# Nanobody substitutions at the ClpS interface

Target, the bacterial ATP-dependent Clp protease adaptor ClpS: MMNGNHAMTKEKTHQDSKEEDVGLLDDIYTLLLINDDFNTFEFVIETLMELCHHTYEQAFQCAFITHNYGKCDVMHGAYSELEPIANTMLNRGLTVKIVL

Starting nanobody, numbered sequentially along the chain: EVQLVESGGGLVQPGRSLTLSCAASGSDISTLLMGWYRQAPGKQRELVAAIRGGHTLYADSVKGRFTISRDNAKNSIYLQMNSLRPEDTALYYCARIVGLSPGSNYWGQGTQVTVSS

In silico complex, binder last:
Amino acid sequence: MMNGNHAMTKEKTHQDSKEEDVGLLDDIYTLLLINDDFNTFEFVIETLMELCHHTYEQAFQCAFITHNYGKCDVMHGAYSELEPIANTMLNRGLTVKIVL
Amino acid sequence: EVQLVESGGGLVQPGRSLTLSCAASGSDISTLLMGWYRQAPGKQRELVAAIRGGHTLYADSVKGRFTISRDNAKNSIYLQMNSLRPEDTALYYCARIVGLSPGSNYWGQGTQVTVSS
């Protein structure tokens, strides 16, 4: 879904990106990791370190929270930054969502 | 592949301390993700503490009161439980943690901790 004017900030954006402008220009989205019955703790830790640039301790904490509570915030940012990371995680068999 | 034997449970008064031990055999646990779960009657097993290498994590309900540790020479992990409360009453399991969900873990037999008011 496109487009239209981005909402204005001090760091104005002059161009609609090719996709979607689904929020206001300072919106911070959250990438959520969702628990599943298939992936190992180690695979999750390695993937978070690689794709979300977590330290080992951050990735370990996120895996622990996901295990115990069903989900964990793993990254925050603009939708355009999160979407390719989320797609890569989905392609690797993890379950993730992007939420406002 | 790994066999886990817990010990150290018992009956204790509120406010006291207890140390649980888990001896592992069949595999070296020094680099493995290990943890302590507990299961109170009628409840699901809850992961309360985990350790891998030098890194430790705790459930909020036990943070500041429980400490997990590992002794590589004895191929064992421990759970030091301080300031015990009646709600800590549970069967405590040592685990070699594998899956993001607990179904593929390797489990010990459990050791009972009862905190009587």

All structures and binding effects described here are computational predictions, not experimental measurements.

## Round 1: leucine 100 to proline

Proline replaces Leu100 in the nanobody's third binding loop, CDR3. The leucine rests against target Asn35, Val44, Ala63 and Thr66, and its backbone hydrogen-bonds to target Asn39 and His67.

All told, the proline variant is predicted to bind far more weakly, so the starting sequence remains the working design. The proline cannot be placed reliably. It lacks both leucine's reach and a backbone NH, so packing and hydrogen bonding may both suffer.

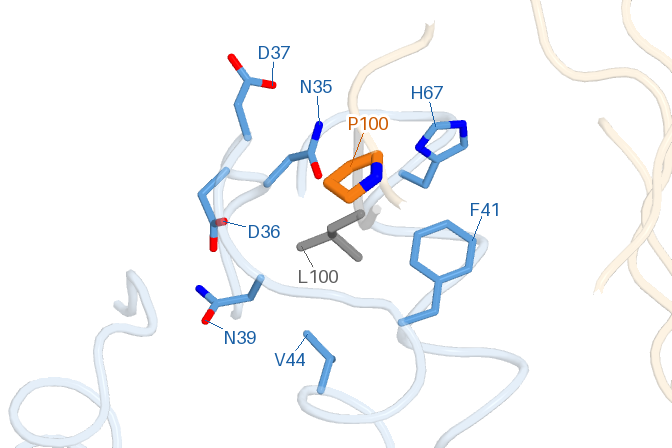
Leucine 100 (gray) to proline (orange), with target residues in blue, including Asn35, Asn39, Val44 and His67. In every panel, a dashed line is a polar contact in that particular model; the description keeps to bonds found in a majority of the models.

## Round 2: alanine 50 to tryptophan

Ala50 in CDR2, which sits against target Phe60 and Phe64, becomes tryptophan. The variant shows poorer predicted binding and is set aside. The model gives no dependable placement for the tryptophan, but a plausible explanation is that its double ring cannot fit where a methyl group does.

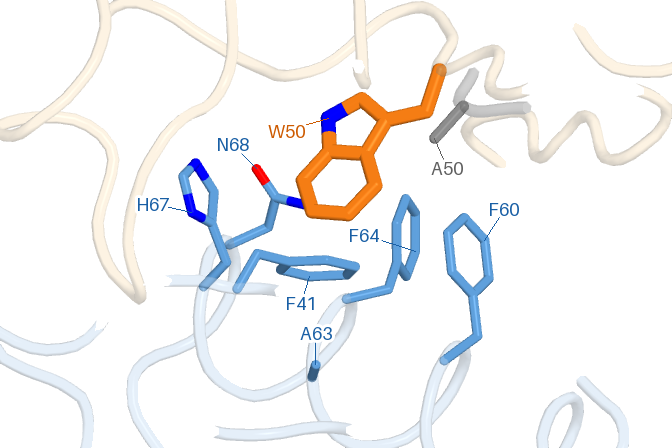
Alanine 50 to tryptophan, with target residues including Phe60, Ala63 and Phe64.

## Round 3: proline 102 to tyrosine

Pro102 in CDR3, which leans on target His67, becomes tyrosine. Scoring suggests essentially unchanged binding, and proline stays. The tyrosine keeps the His67 contact and adds a hydrogen bond to target Asn68, while nanobody Ser101 loses its bond to the backbone of target Asp36. The gain and loss may cancel.

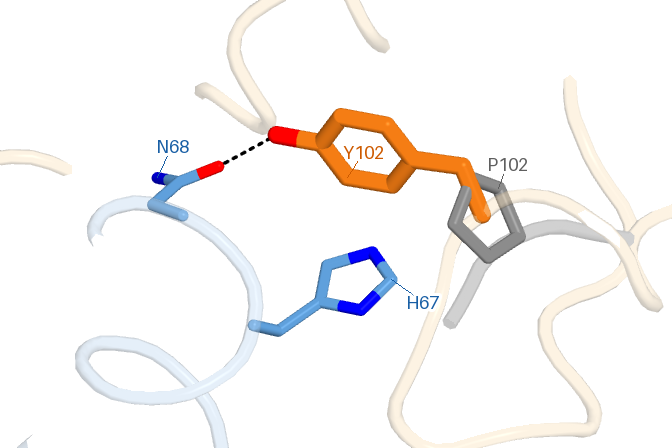
Proline 102 to tyrosine, with target His67 and Asn68.

## Round 4: leucine 57 to asparagine

Asparagine replaces Leu57 in CDR2, which lies across target Phe60, Gln61 and Phe64. The variant is predicted to bind more strongly and becomes the working design. Asn57 touches the same residues, so the contacts do not explain the gain. A polar amide may be better suited than leucine to a spot beside Gln61.

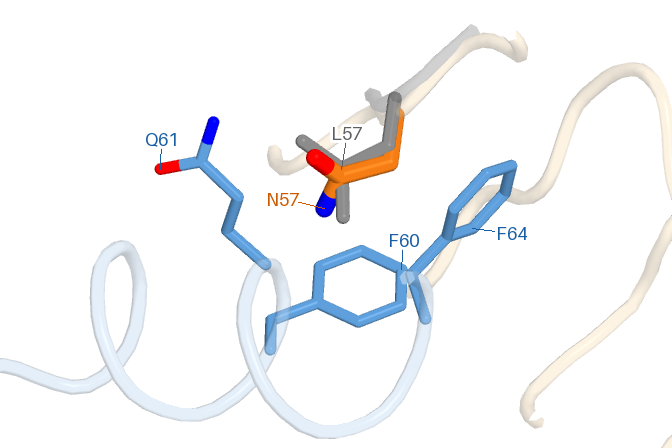
Leucine 57 to asparagine, with target Phe60, Gln61 and Phe64.

## Round 5: leucine 100 to valine

Valine replaces CDR3 Leu100, whose side chain contacts target Asn35, Val44 and Ala63 in the working design. Incorporating it is expected to reduce affinity sharply, and leucine stays.

Val100 keeps the backbone hydrogen bonds to target Asn39 and His67 and touches Asn35 and Asp36, but it no longer packs against Val44 or Ala63. Nanobody Ser101 also loses its bond to target Asp36. Together with the proline result, this suggests that the site needs a side chain long enough to reach the target's helices.

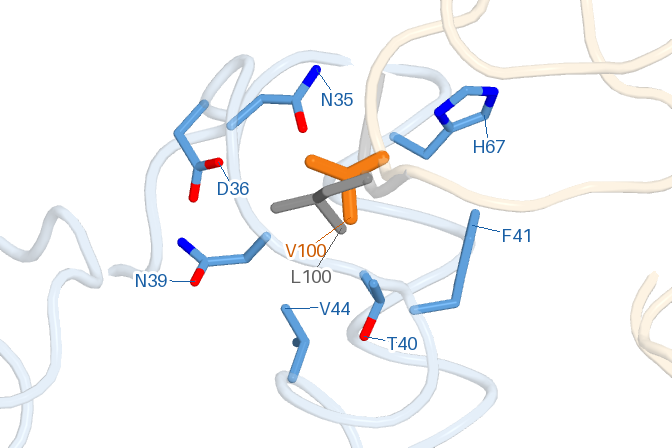
Leucine 100 to valine, with target residues including Asn35, Asp36, Asn39 and Val44.

## Round 6: serine 104 to arginine

Ser104 in CDR3, which has no lasting contact with the target, becomes arginine. All told, the variant binds more strongly in the model, and Arg104 joins the working design. It hydrogen-bonds to the backbone of target Phe38. The longer side chain likely helps by reaching a target loop that serine does not engage.

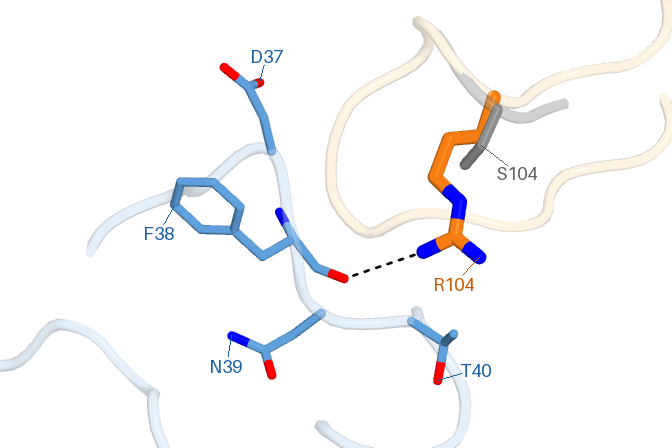
Serine 104 to arginine, with target Asp37, Phe38, Asn39 and Thr40.

## Round 7: aspartate 28 to threonine

Threonine replaces Asp28, a CDR1 residue with no persistent target contact. The variant shows about the same predicted binding and is not kept. Thr28 does not engage the target either, which is probably why removing the charge matters little.

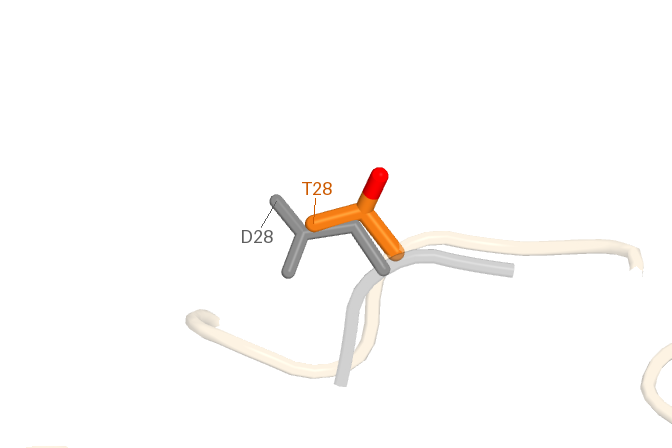
Aspartate 28 to threonine, with no target residue near enough to be drawn.

## Round 8: serine 101 to leucine

Leucine replaces Ser101 in CDR3. The serine sits against target Asp37 and hydrogen-bonds to it and to the backbone of target Asp36. Scoring suggests poorer binding, so serine stays. Leu101 contacts target Asn35, Asp36 and Asp37 but makes neither hydrogen bond. This acidic loop appears to prefer a small hydroxyl donor to added hydrocarbon.

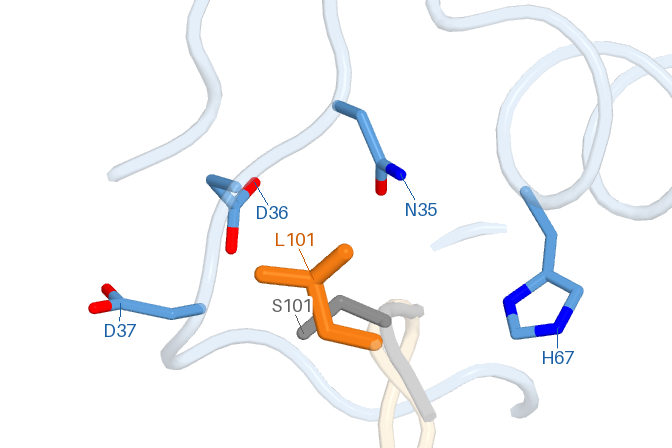
Serine 101 to leucine, with target Asn35, Asp36, Asp37 and His67.

## Round 9: valine 98 to threonine

Val98 in CDR3, whose backbone hydrogen-bonds to that of target Phe41, becomes threonine. The variant is predicted to bind less strongly, and valine is retained. The backbone bond survives, leaving the loss unexplained by the contacts. Exchanging a methyl for a hydroxyl might disturb the loop's own packing or shape.

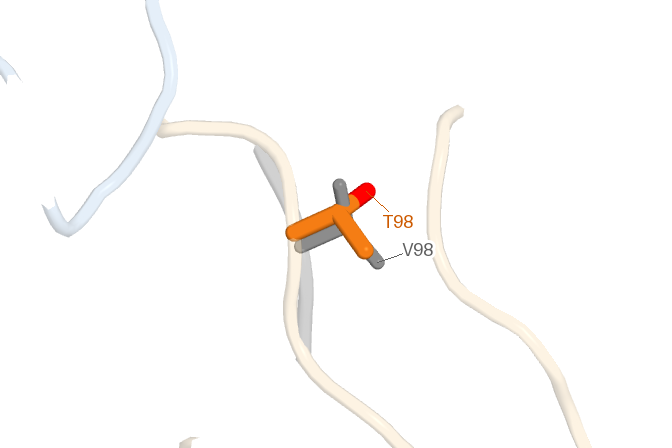
Valine 98 to threonine, with no target residue close enough to appear.

## Round 10: arginine 104 to glutamine

Glutamine replaces CDR3 Arg104, which hydrogen-bonds to the backbone of target Phe38. Incorporating it is not expected to alter affinity appreciably, and arginine stays. Gln104 only grazes target Asp37, Phe38 and Thr40. Neither the positive charge nor the hydrogen bond seems essential, so arginine's advantage over serine may come from length, which glutamine partly shares.

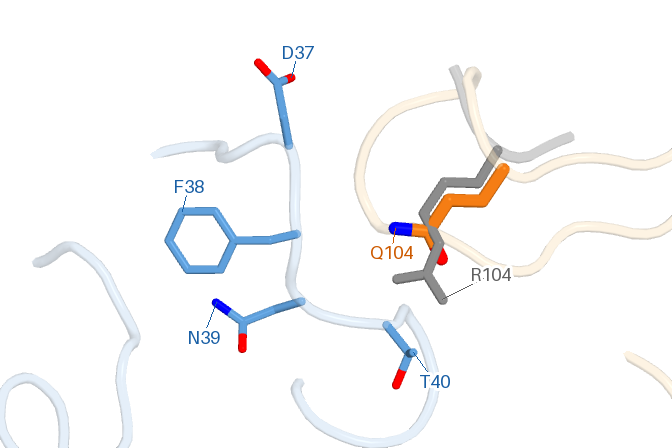
Arginine 104 to glutamine, with target Asp37, Phe38, Asn39 and Thr40.

## Round 11: histidine 55 to phenylalanine

Phenylalanine replaces His55 in CDR2, which lies against target Tyr56, Glu57 and Phe60 and hydrogen-bonds to Glu57. All told, the variant is computed to bind about as well, and histidine remains. Phe55 keeps the packing without the hydrogen bond, suggesting that a ring is enough here.

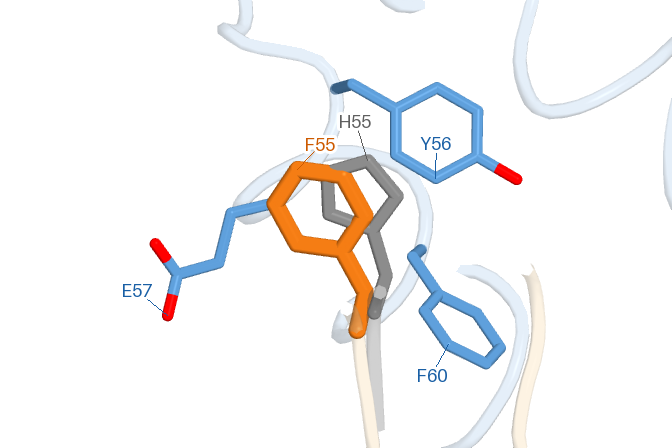
Histidine 55 to phenylalanine, with target Tyr56, Glu57 and Phe60.

## Round 12: alanine 59 to methionine

Ala59 in CDR2, which only brushes target Phe64, Asn68 and Tyr69, becomes methionine. The variant shows essentially unchanged predicted binding and is not carried forward. Met59 makes the same glancing contacts, so its extra length apparently finds nothing to fill.

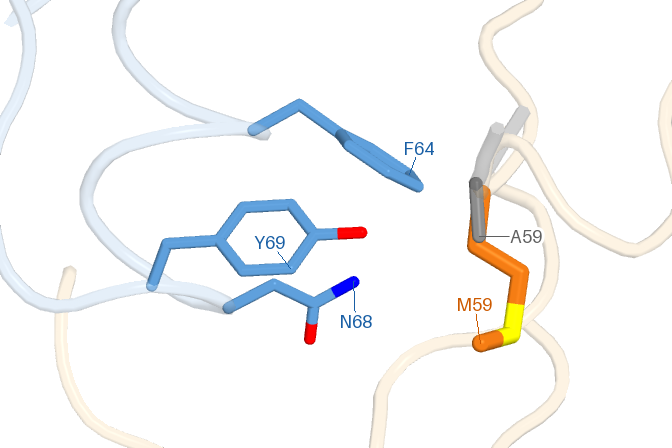
Alanine 59 to methionine, with target Phe64, Asn68 and Tyr69.

## Round 13: histidine 55 to tyrosine

Tyrosine replaces CDR2 His55, the ring that touches target Tyr56 and Phe60 and both touches and hydrogen-bonds to Glu57. Scoring suggests little change in binding, and the working design keeps histidine. Like phenylalanine, Tyr55 preserves the packing but not the bond, supporting the idea that different aromatic rings serve similarly here.

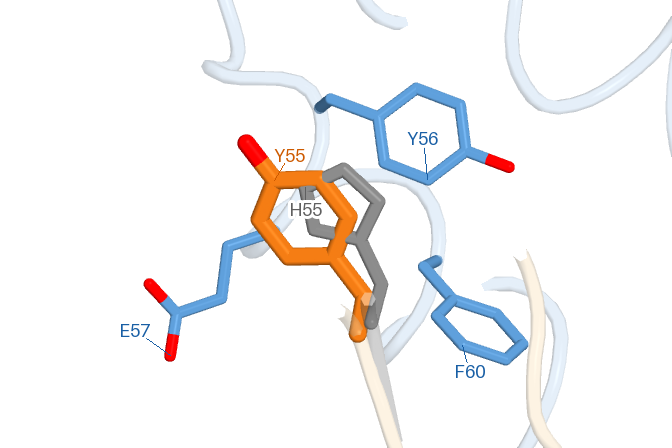
Histidine 55 to tyrosine, with target Tyr56, Glu57 and Phe60.

## Round 14: proline 102 to glutamate

Glutamate replaces CDR3 Pro102, which rests on target His67. The variant is predicted to bind more strongly and becomes the working design. Glu102 makes only faint contact with His67, so direct contacts do not account for the gain. Tyrosine brings no benefit in round 3, so removing proline is probably not enough by itself. Glutamate's charge or its ease of hydration may contribute.

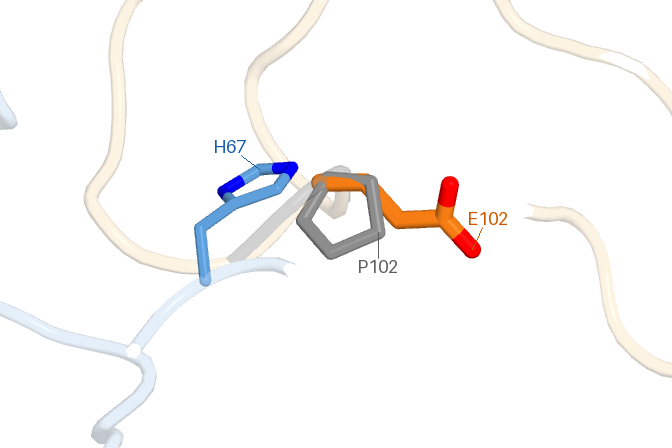
Proline 102 to glutamate, with target His67.

## Round 15: arginine 52 to isoleucine

Isoleucine replaces Arg52 in CDR2, which lies against target Glu42, forms a salt bridge with it and hydrogen-bonds to target Tyr56. Incorporating it is expected to leave affinity about the same, and arginine stays.

Ile52 contacts target Glu42, Tyr56 and Phe60, while nanobody Ser101 stops packing against target Asp37. New nonpolar contact with the aromatic rings may offset the lost interactions.

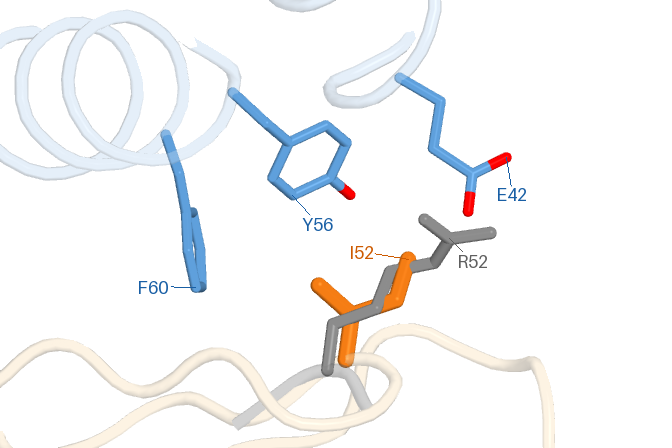
Arginine 52 to isoleucine, with target Glu42, Tyr56 and Phe60.

## Round 16: tyrosine 58 to alanine

Tyr58 in CDR2, in marginal contact with target Phe64, becomes alanine. All told, the variant's modelled binding hardly differs, and tyrosine is retained. Ala58 also skims Phe64, suggesting that the tyrosine ring adds little to the interface.

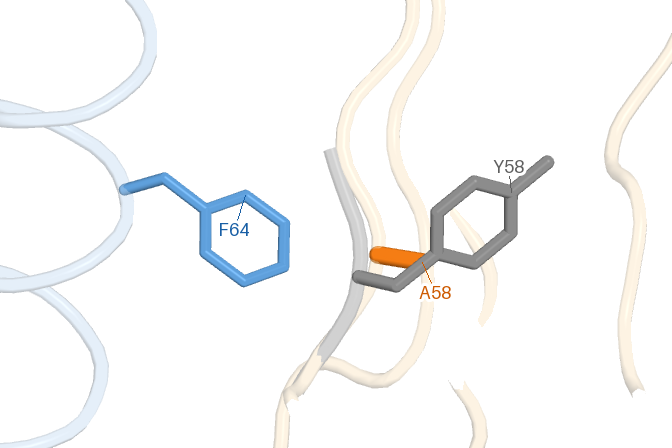
Tyrosine 58 to alanine, with target Phe64.

## The resulting design

The best design overall combines leucine 57 to asparagine, serine 104 to arginine and proline 102 to glutamate. It is predicted to bind far better than the starting nanobody, and its interface is modelled with confidence.

Final sequence: EVQLVESGGGLVQPGRSLTLSCAASGSDISTLLMGWYRQAPGKQRELVAAIRGGHTNYADSVKGRFTISRDNAKNSIYLQMNSLRPEDTALYYCARIVGLSEGRNYWGQGTQVTVSS

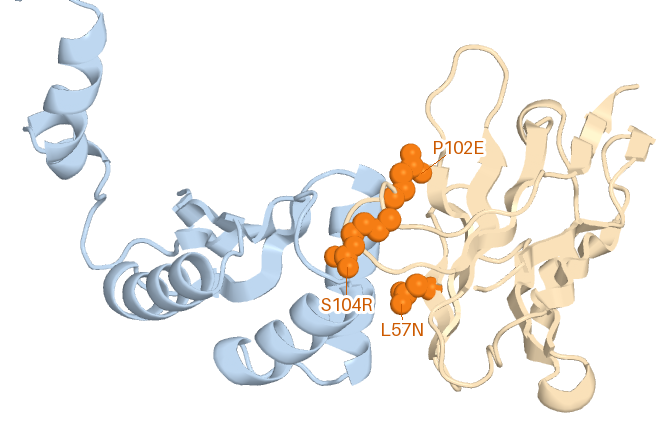
The final complex, with ClpS in pale blue, the nanobody in pale orange and the side chains that differ from the start as orange spheres.

## What ClpS wants from a binder

In CDR3, the predictions favor leucine at 100 to reach target Val44 and Ala63, and a small hydrogen-bonding serine at 101 beside target Asp36 and Asp37. They also prefer valine at 98, glutamate at 102 and a long polar side chain, arginine or glutamine, at 104.

In CDR2, facing target Phe60 and Phe64, they favor a small residue at 50 and asparagine over leucine at 57. Position 55 accepts histidine, phenylalanine or tyrosine, and 52 accepts arginine or isoleucine. The substitutions tried at nanobody positions 28, 58 and 59 make little difference.

Nanobody Leu33 and Ile97 cover target Phe41, while framework Tyr37 and Leu47 engage target His67. These positions belong to the modelled interface, but their preferences are untested.

The predictions argue most strongly against proline or valine at nanobody position 100, and also against tryptophan at 50, leucine at 101 and threonine at 98.